The target is a DUF6984 family protein from Pseudomonadota.

Target sequence: MNKKEISFVSYLISLNPEKKYLINNISEINVEDSPDGGMGSLIFSSDKKDRKLGSDLSSFEFNDLDGVKVIVNLVLDNYGDLYELDIWKTDFSSLISFPDISTNF

Starting nanobody (VHH), numbered sequentially: QLQLVESGGGLVQPGGSLRLSCEASGFTIRDSSVYWYRQAPGKQRELVAFIRSLGRTGYADSVKGRFTISRDNAKNTVYLQMNSLRPEDTAIYYCVTWVYESSSSTEYWGKGTPVTVSS

Predicted starting complex, target first:
């Protein structure tokens, strides 16, 4: 992940204080871009076997720089590890920028 | 072997309906997000609809209200119900997903199913 992605995902984790431990190694997690046409969705890597979809951790909404609404969900796997950052820009255009979030969770 | 197979395309009159199917083999479609893309002759591919791993759906403005994406986990299949079809919906339709492989993910595309809307 780049610095902006790390900052944004860390903020989303912090919305659930009991899960803040997920931030500890966040910069070391490999990610792949989702095939969403550049909306910014991420797929999180793991070395654990038999990974499956788990649960929704956090939701967030913001308006991109072009004024288009962006809806975000941070998803966990069955082990409670990061699984997917689900980003839906409602007109399907590419994400211009993550919102300016304070670096102090 | 991991693959996606689209079906259900064909020739239809304007105002007609088609249901496209995207059947997954070698992995569980429930655990992944699935995307429908289309490509008209001479145009770039465009995202039409998606269903995310938790079941959230989204649609391009050009198809909203006419197209419905759904998932049948028992059949390991995603559907695109296309109603009130227009000539501008003419394209090859592709389903796309990602699959976890060890420590990374791999993007898989179907071969495509052609849809022609013409009088």
């Amino acid at each position: 992940m780049n610095k902006k992605e790390i900052s944004f995902v860390s903020y989303l984790i912090s919305l659930n204080p009991e899960k803040k431990y997920l931030i500890n190694n966040i910069s070391e997690i490999n990610v792949e871009d989702s095939p969403d046409g550049g909306m910014g969705s991420l797929i999180f890597s793991s070395d654990k076997k038999d990974r499956k979809l788990g649960s929704d951790l956090s939701s967030f909404e913001f308006n991109d720089l072009d004024g288009v609404k962006v809806i975000v969900n941070l998803v966990l796997d069955n082990y409670g590890d990061l699984y997917e950052l689900d980003i839906w820009k409602t007109d399907f255009s590419s994400l211009i920028s993550f919102p300016d979030i304070s670096t102090n969770f | 072997q991991l693959q996606l197979v689209e079906s259900g395309g064909g020739l239809v009159q304007p105002g007609g309906s088609l249901r496209l199917s995207c059947e997954a083999s070698g992995f569980t479609i429930r655990d992944s997000s699935v995307y429908w893309y289309r490509q008209a002759p001479g145009k770039q591919r465009e995202l039409v609809a998606f269903i995310r791993s938790l079941g959230r759906t989204g649609y391009a403005d050009s198809v909203k209200g006419r197209f419905t994406i759904s998932r049948d986990n028992a059949k390991n299949t995603v559907y695109l119900q296309m109603n009130s079809l227009r000539p501008e919906d003419t394209a090859i339709y592709y389903c796309v997903t990602w699959v976890y492989e060890s420590s990374s993910s791999t993007e898989y595309w179907g071969k495509g199913t052609p849809v022609t809307v013409s009088s």

All structures and outcomes below are a model's predictions and have not been checked by experiment.

## Round 1: S33K

S33K sharply reduces predicted binding relative to the starting design. In CDR1, S33 hydrogen-bonds to the target's E84. Lysine might seem a natural partner for that acid, but the model finds no convincing placement for the mutant, perhaps because the long side chain lacks room.

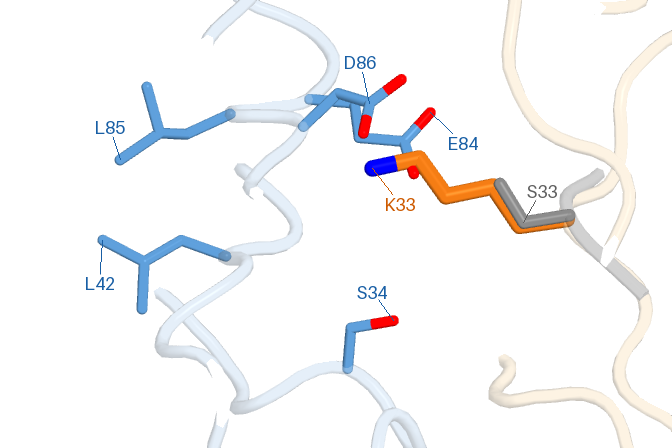
S33K overlaid on the earlier pose, with the old side chain gray, the new one orange and target residues, including S34, E84 and D86, blue. Throughout, dashed lines are the polar contacts of just the one model drawn; the text goes by what most predictions agree on, which may be fewer bonds.

## Round 2: G58H

G58H improves predicted binding and gives the best design so far. Glycine at this CDR2 position hardly reaches the target's W88 and F92, whereas histidine rests against both. Covering those aromatic rings probably helps, as may a new salt bridge from binder R56 to target D56, although binder F50 loses contact with W88.

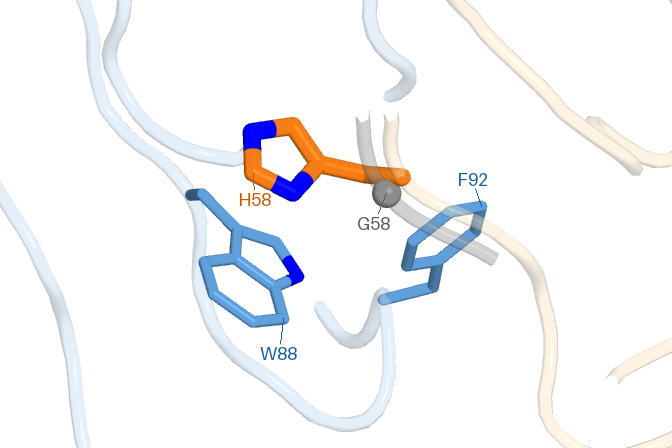
G58H beside target W88 and F92.

## Round 3: R52N

The calculation favors R52N, which is carried forward. In CDR2, arginine forms salt bridges with the target's D36, E84 and D86, while asparagine contacts only D86, through packing and a hydrogen bond. Binder F50 also regains target W88. A compact polar residue may let its neighbors settle better, outweighing the lost charge pairs.

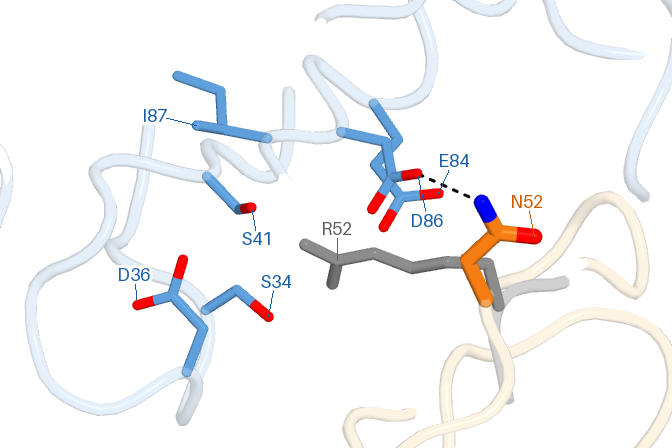
R52N among target D36, S41, E84, D86 and I87.

## Round 4: H58G and E107T

Computed binding goes down with H58G and E107T, so neither is kept. Glycine gives up most contact with the target's W88 and F92, while threonine in CDR3 touches target P35 just as glutamate does. The contacts point toward position 58, but this pair cannot separate the two effects.

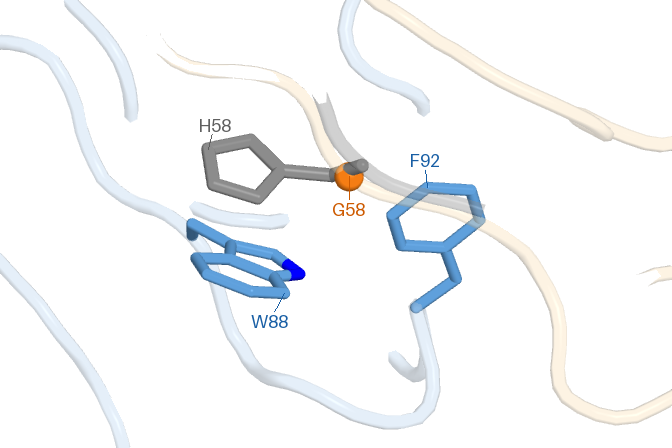
H58G beside target W88 and F92.

## Round 5: F50T

With F50T, the nanobody is far less likely to bind, by the model. F50 in CDR2 lies against the target's M39, W88 and F92, and threonine reaches only F92. It seems too small and polar to cover this hydrophobic patch.

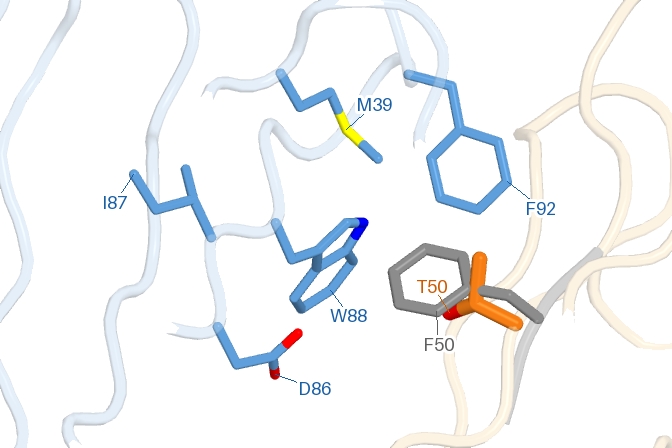
F50T with target residues including M39, W88 and F92.

## Round 6: S53R and L54F

Together, S53R and L54F are strongly disfavored by the calculation. In the best design so far, these CDR2 residues supply a hydrogen bond to target E84 and packing against target D56, N73 and V75, respectively. Enlarging both could crowd the interface, but there is no reliable mutant complex to inspect.

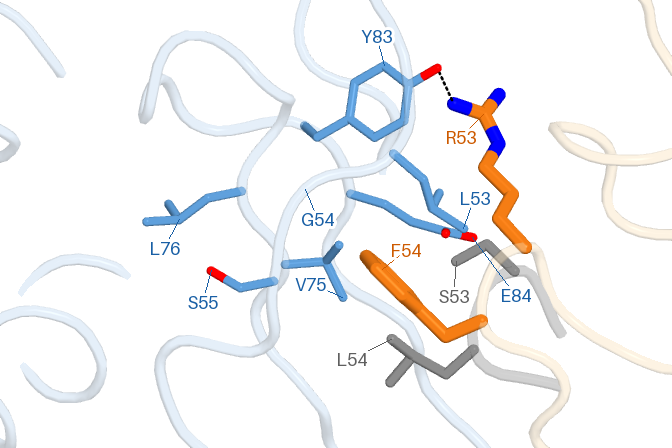
S53R and L54F near target L53, V75, Y83 and E84.

## Round 7: D31M and R56S

D31M with R56S leaves predicted binding about the same, and the pair is not adopted. Methionine in CDR1 keeps the contacts with target K52 and Y83 but drops a hydrogen bond to the backbone of target L53. Serine in CDR2 loses the links to target D56 and N73. These polar contacts appear dispensable, unless the mutations offset each other.

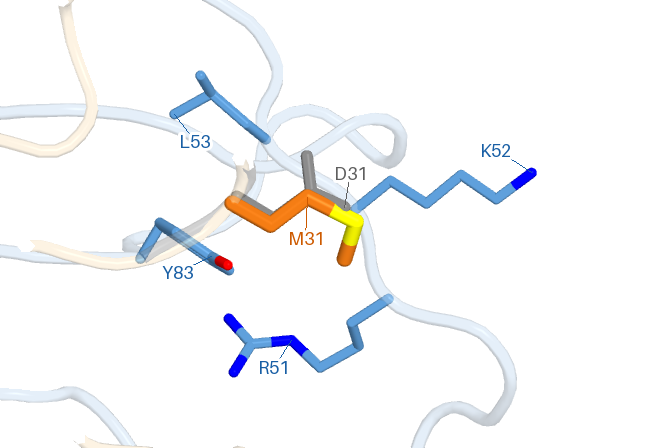
D31M near target R51, K52, L53 and Y83.

## Round 8: R30N and T97S

Computed binding falls steeply with R30N and T97S. R30 in CDR1 only grazes target L53, and T97 in CDR3 only grazes target P35, yet the model cannot place the mutant with confidence. The contacts do not explain this result.

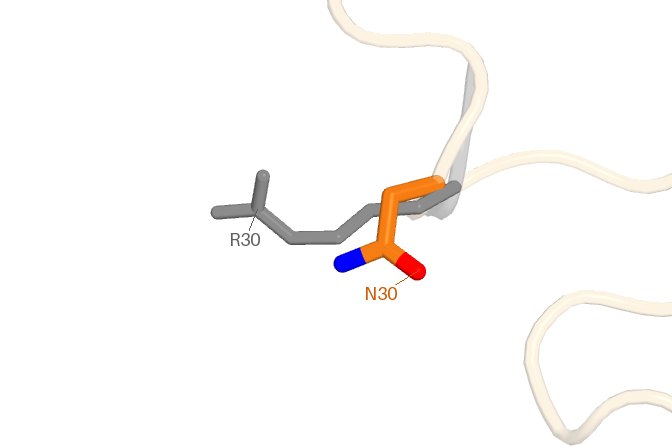
R30N overlaid on the earlier pose, with no target residue near enough to draw.

## Round 9: H58Y

H58Y greatly reduces predicted binding. Histidine sits against the target's W88 and F92, and another aromatic residue looks compatible, but tyrosine yields no dependable binding geometry. Its longer, rigid side chain may not fit there.

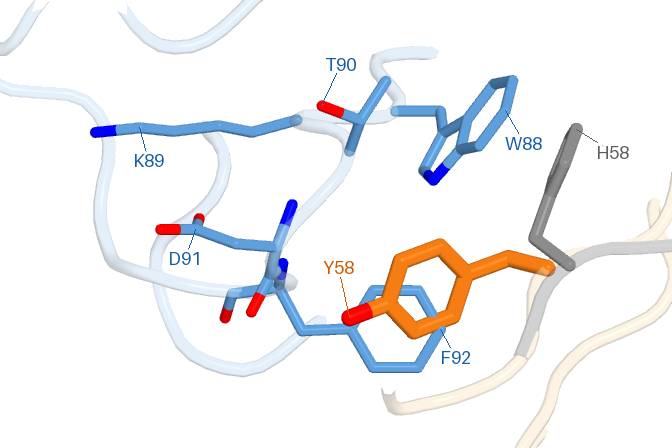
H58Y overlaid on the earlier pose near target W88, T90 and F92.

## Round 10: H58G and S105A

The calculation disfavors H58G combined with S105A. Packing against target W88 and F92 again fades at position 58. In CDR3, alanine stays against target I43 but loses serine's hydrogen bond to target E32. Either loss could contribute.

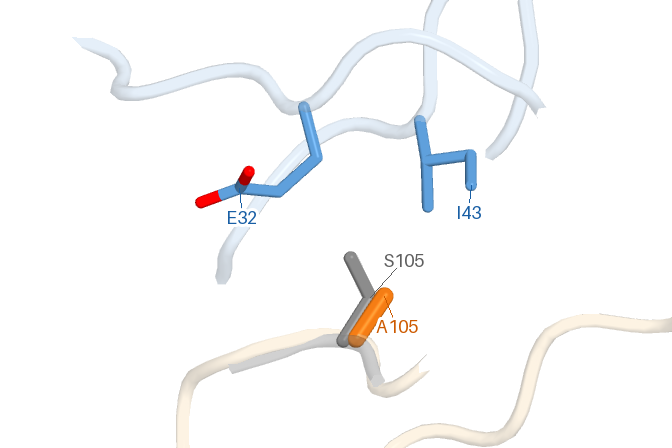
S105A beside target E32 and I43.

## Round 11: S53R

S53R alone makes binding much less likely, by the model. Arginine turns serine's hydrogen bond with target E84 into a salt bridge and leans on target Y83. Meanwhile, binder D31 and W98 both lose their contacts with Y83, and D31 also leaves target K52. The extra bulk seems to cost the neighbors more than the charge pair returns.

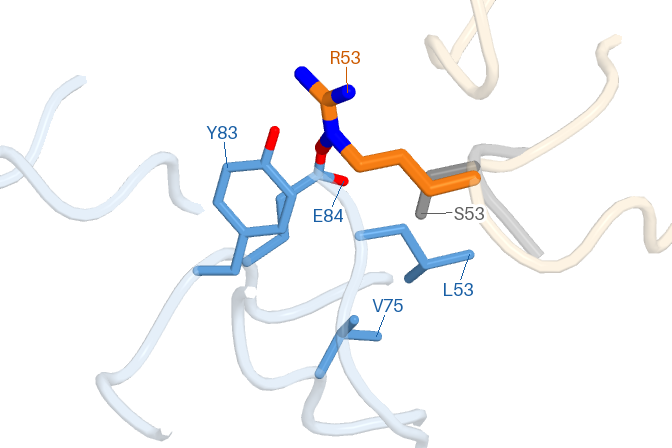
S53R among target L53, V75, Y83 and E84.

## Round 12: H58G

On its own, H58G lowers computed binding. Position 58 largely lets go of target W88 and F92, and binder F50 loses target M39, as in rounds 4 and 10. Removing histidine could therefore account for the decline in both of those rounds.

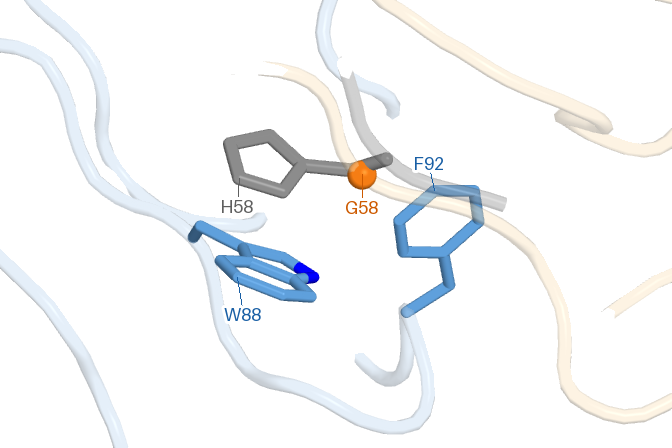
H58G with target W88 and F92.

## Round 13: Y35N

Predicted binding drops heavily with Y35N. This CDR1 tyrosine hydrogen-bonds to target S34 and lies against target P35 and D36. The shorter asparagine holds no stable contact and the nanobody docks differently, suggesting that tyrosine helps set its orientation.

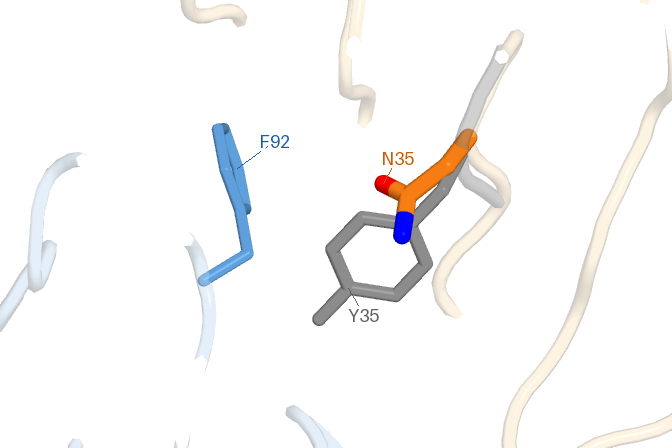
Y35N near target F92, with the old binder overlaid on the new pose.

## Round 14: S53R and S105A

S53R plus S105A is strongly disfavored by the calculation. Arginine again pairs with target E84 while binder D31 and W98 lose target Y83, and binder S33 now loses its bond to E84. Alanine keeps target I43 and bonds to target E32 through its backbone. Round 11 shows that S53R is enough for a large loss.

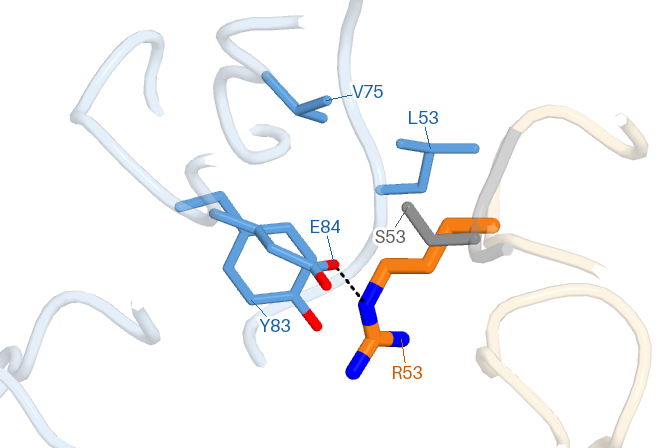
S53R near target L53, V75, Y83 and E84.

## Round 15: L54S and W98F

Combining L54S and W98F sends computed binding far down. L54 covers target D56, N73 and V75, while W98 in CDR3 spans target P35, I43, Y83 and E84 and hydrogen-bonds to target S34. The mutant has no trustworthy pose. Shrinking both residues probably removes too much packing, though their shares are unknown.

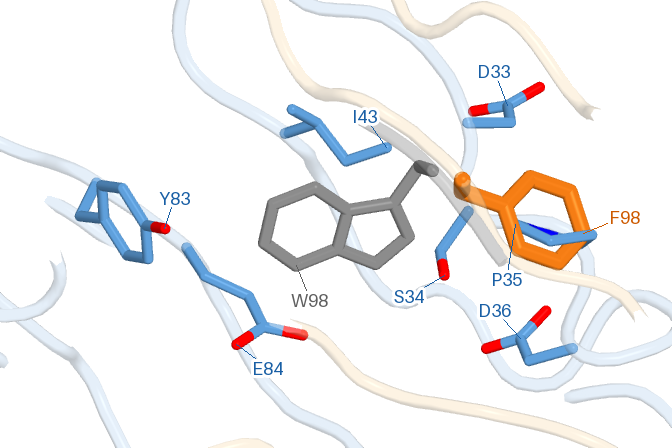
W98F overlaid on the earlier pose near target S34, P35, I43 and Y83.

## Round 16: F50W and S105Y

Predicted binding is reduced by F50W with S105Y. Tryptophan retains the hydrophobic patch and adds target I87 and a hydrogen bond to target D86. Tyrosine packs against target E32 and I43 without serine's hydrogen bond. Elsewhere, binder L54 loses target N73 and binder W98 loses target P35, so the larger rings may shift the overall fit.

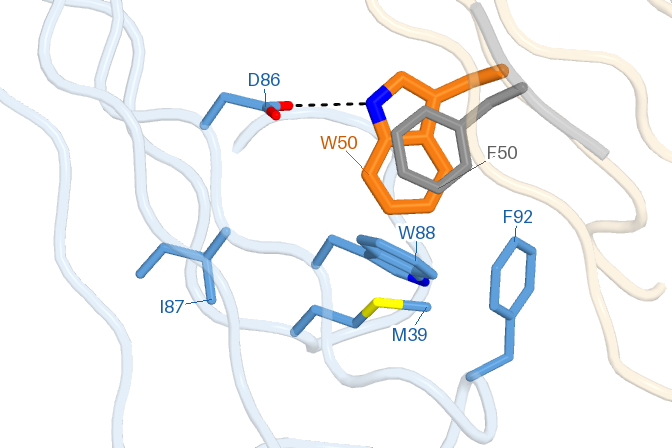
F50W among target M39, D86, I87, W88 and F92.

## Round 17: H58R

Computed binding is essentially unchanged by H58R, so histidine stays. Arginine lies against the same target rings, W88 and F92. Its flexibility may let it cover surface that glycine leaves bare while fitting where tyrosine apparently cannot.

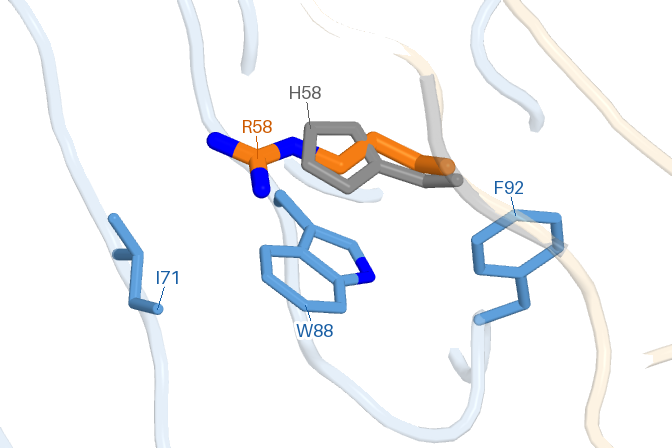
H58R near target I71, W88 and F92.

## Round 18: Y100F and S105A

Y100F with S105A raises computed binding, making this the best design so far. Phenylalanine in CDR3 keeps target I43, R51 and Y83 but gives up tyrosine's hydrogen bonds to the target backbone at F44 and Y83. Alanine rests against target E32 and I43.

Between them, binder S103 gains a backbone hydrogen bond with target S46, and binder S104 bonds to target S45. Removing the hydroxyls may let the loop seat better, but neither mutation is tested alone.

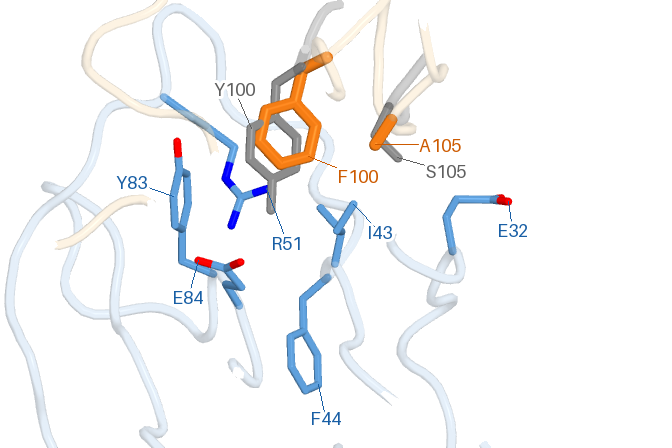
Y100F and S105A among target E32, I43, F44, R51 and Y83.

## Round 19: F50W

Added to that design, F50W is disfavored by the calculation and is not kept. Tryptophan covers target M39, W88 and F92 and adds a hydrogen bond to target D86, but binder L54 loses target N73 and binder A105 loses target E32. Taken with F50T, this suggests that phenylalanine is about the size the patch accommodates.

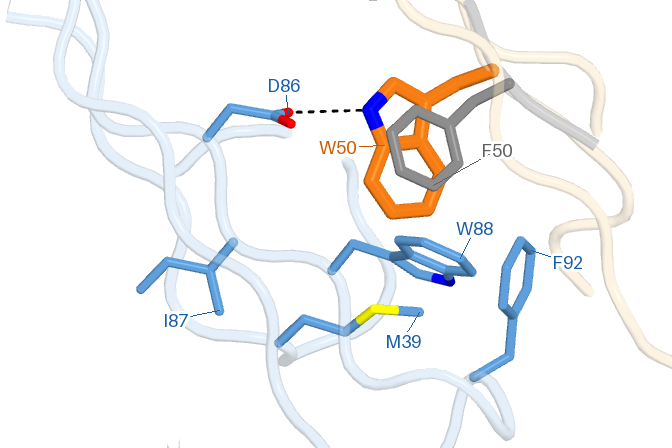
F50W with target M39, D86, I87, W88 and F92.

## What the predictions favor

The highest-ranked variant carries R52N, G58H, Y100F and S105A, and its predicted binding is far better than that of the starting design.

Its sequence: QLQLVESGGGLVQPGGSLRLSCEASGFTIRDSSVYWYRQAPGKQRELVAFINSLGRTHYADSVKGRFTISRDNAKNTVYLQMNSLRPEDTAIYYCVTWVFESSSATEYWGKGTPVTVSS

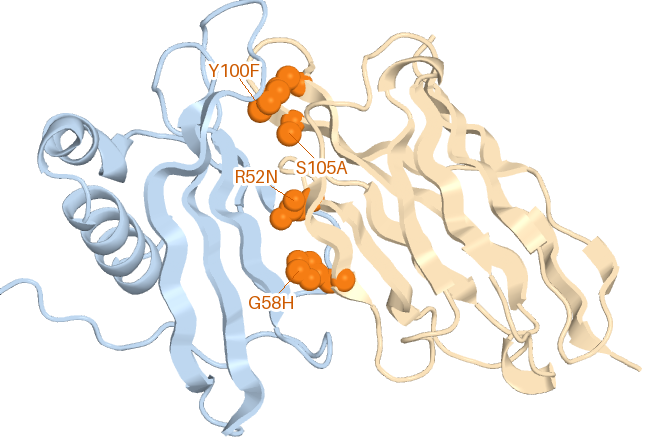
The whole complex, with the target pale blue, the binder pale orange and side chains that differ from the start as orange spheres.

The predictions favor a binder that covers the target's hydrophobic surfaces with closely sized side chains. At target M39, W88 and F92, that means phenylalanine at binder position 50, supported by histidine or arginine at 58. Binder Y35 holds the target loop around P35, while L54 and W98, tested only together in smaller forms, pack against target V75 and against I43 and Y83, respectively. Nearby, the nonpolar binder pair F100 and A105 is preferred.

Facing the target's acidic E84 and D86, the model prefers small, neutral hydrogen-bonding residues on the binder: S33, N52 and S53. It argues against long, positive side chains there, however attractive the charges look, and against asparagine at 35, threonine or tryptophan at 50, glycine or tyrosine at 58, and the R30N and T97S pair.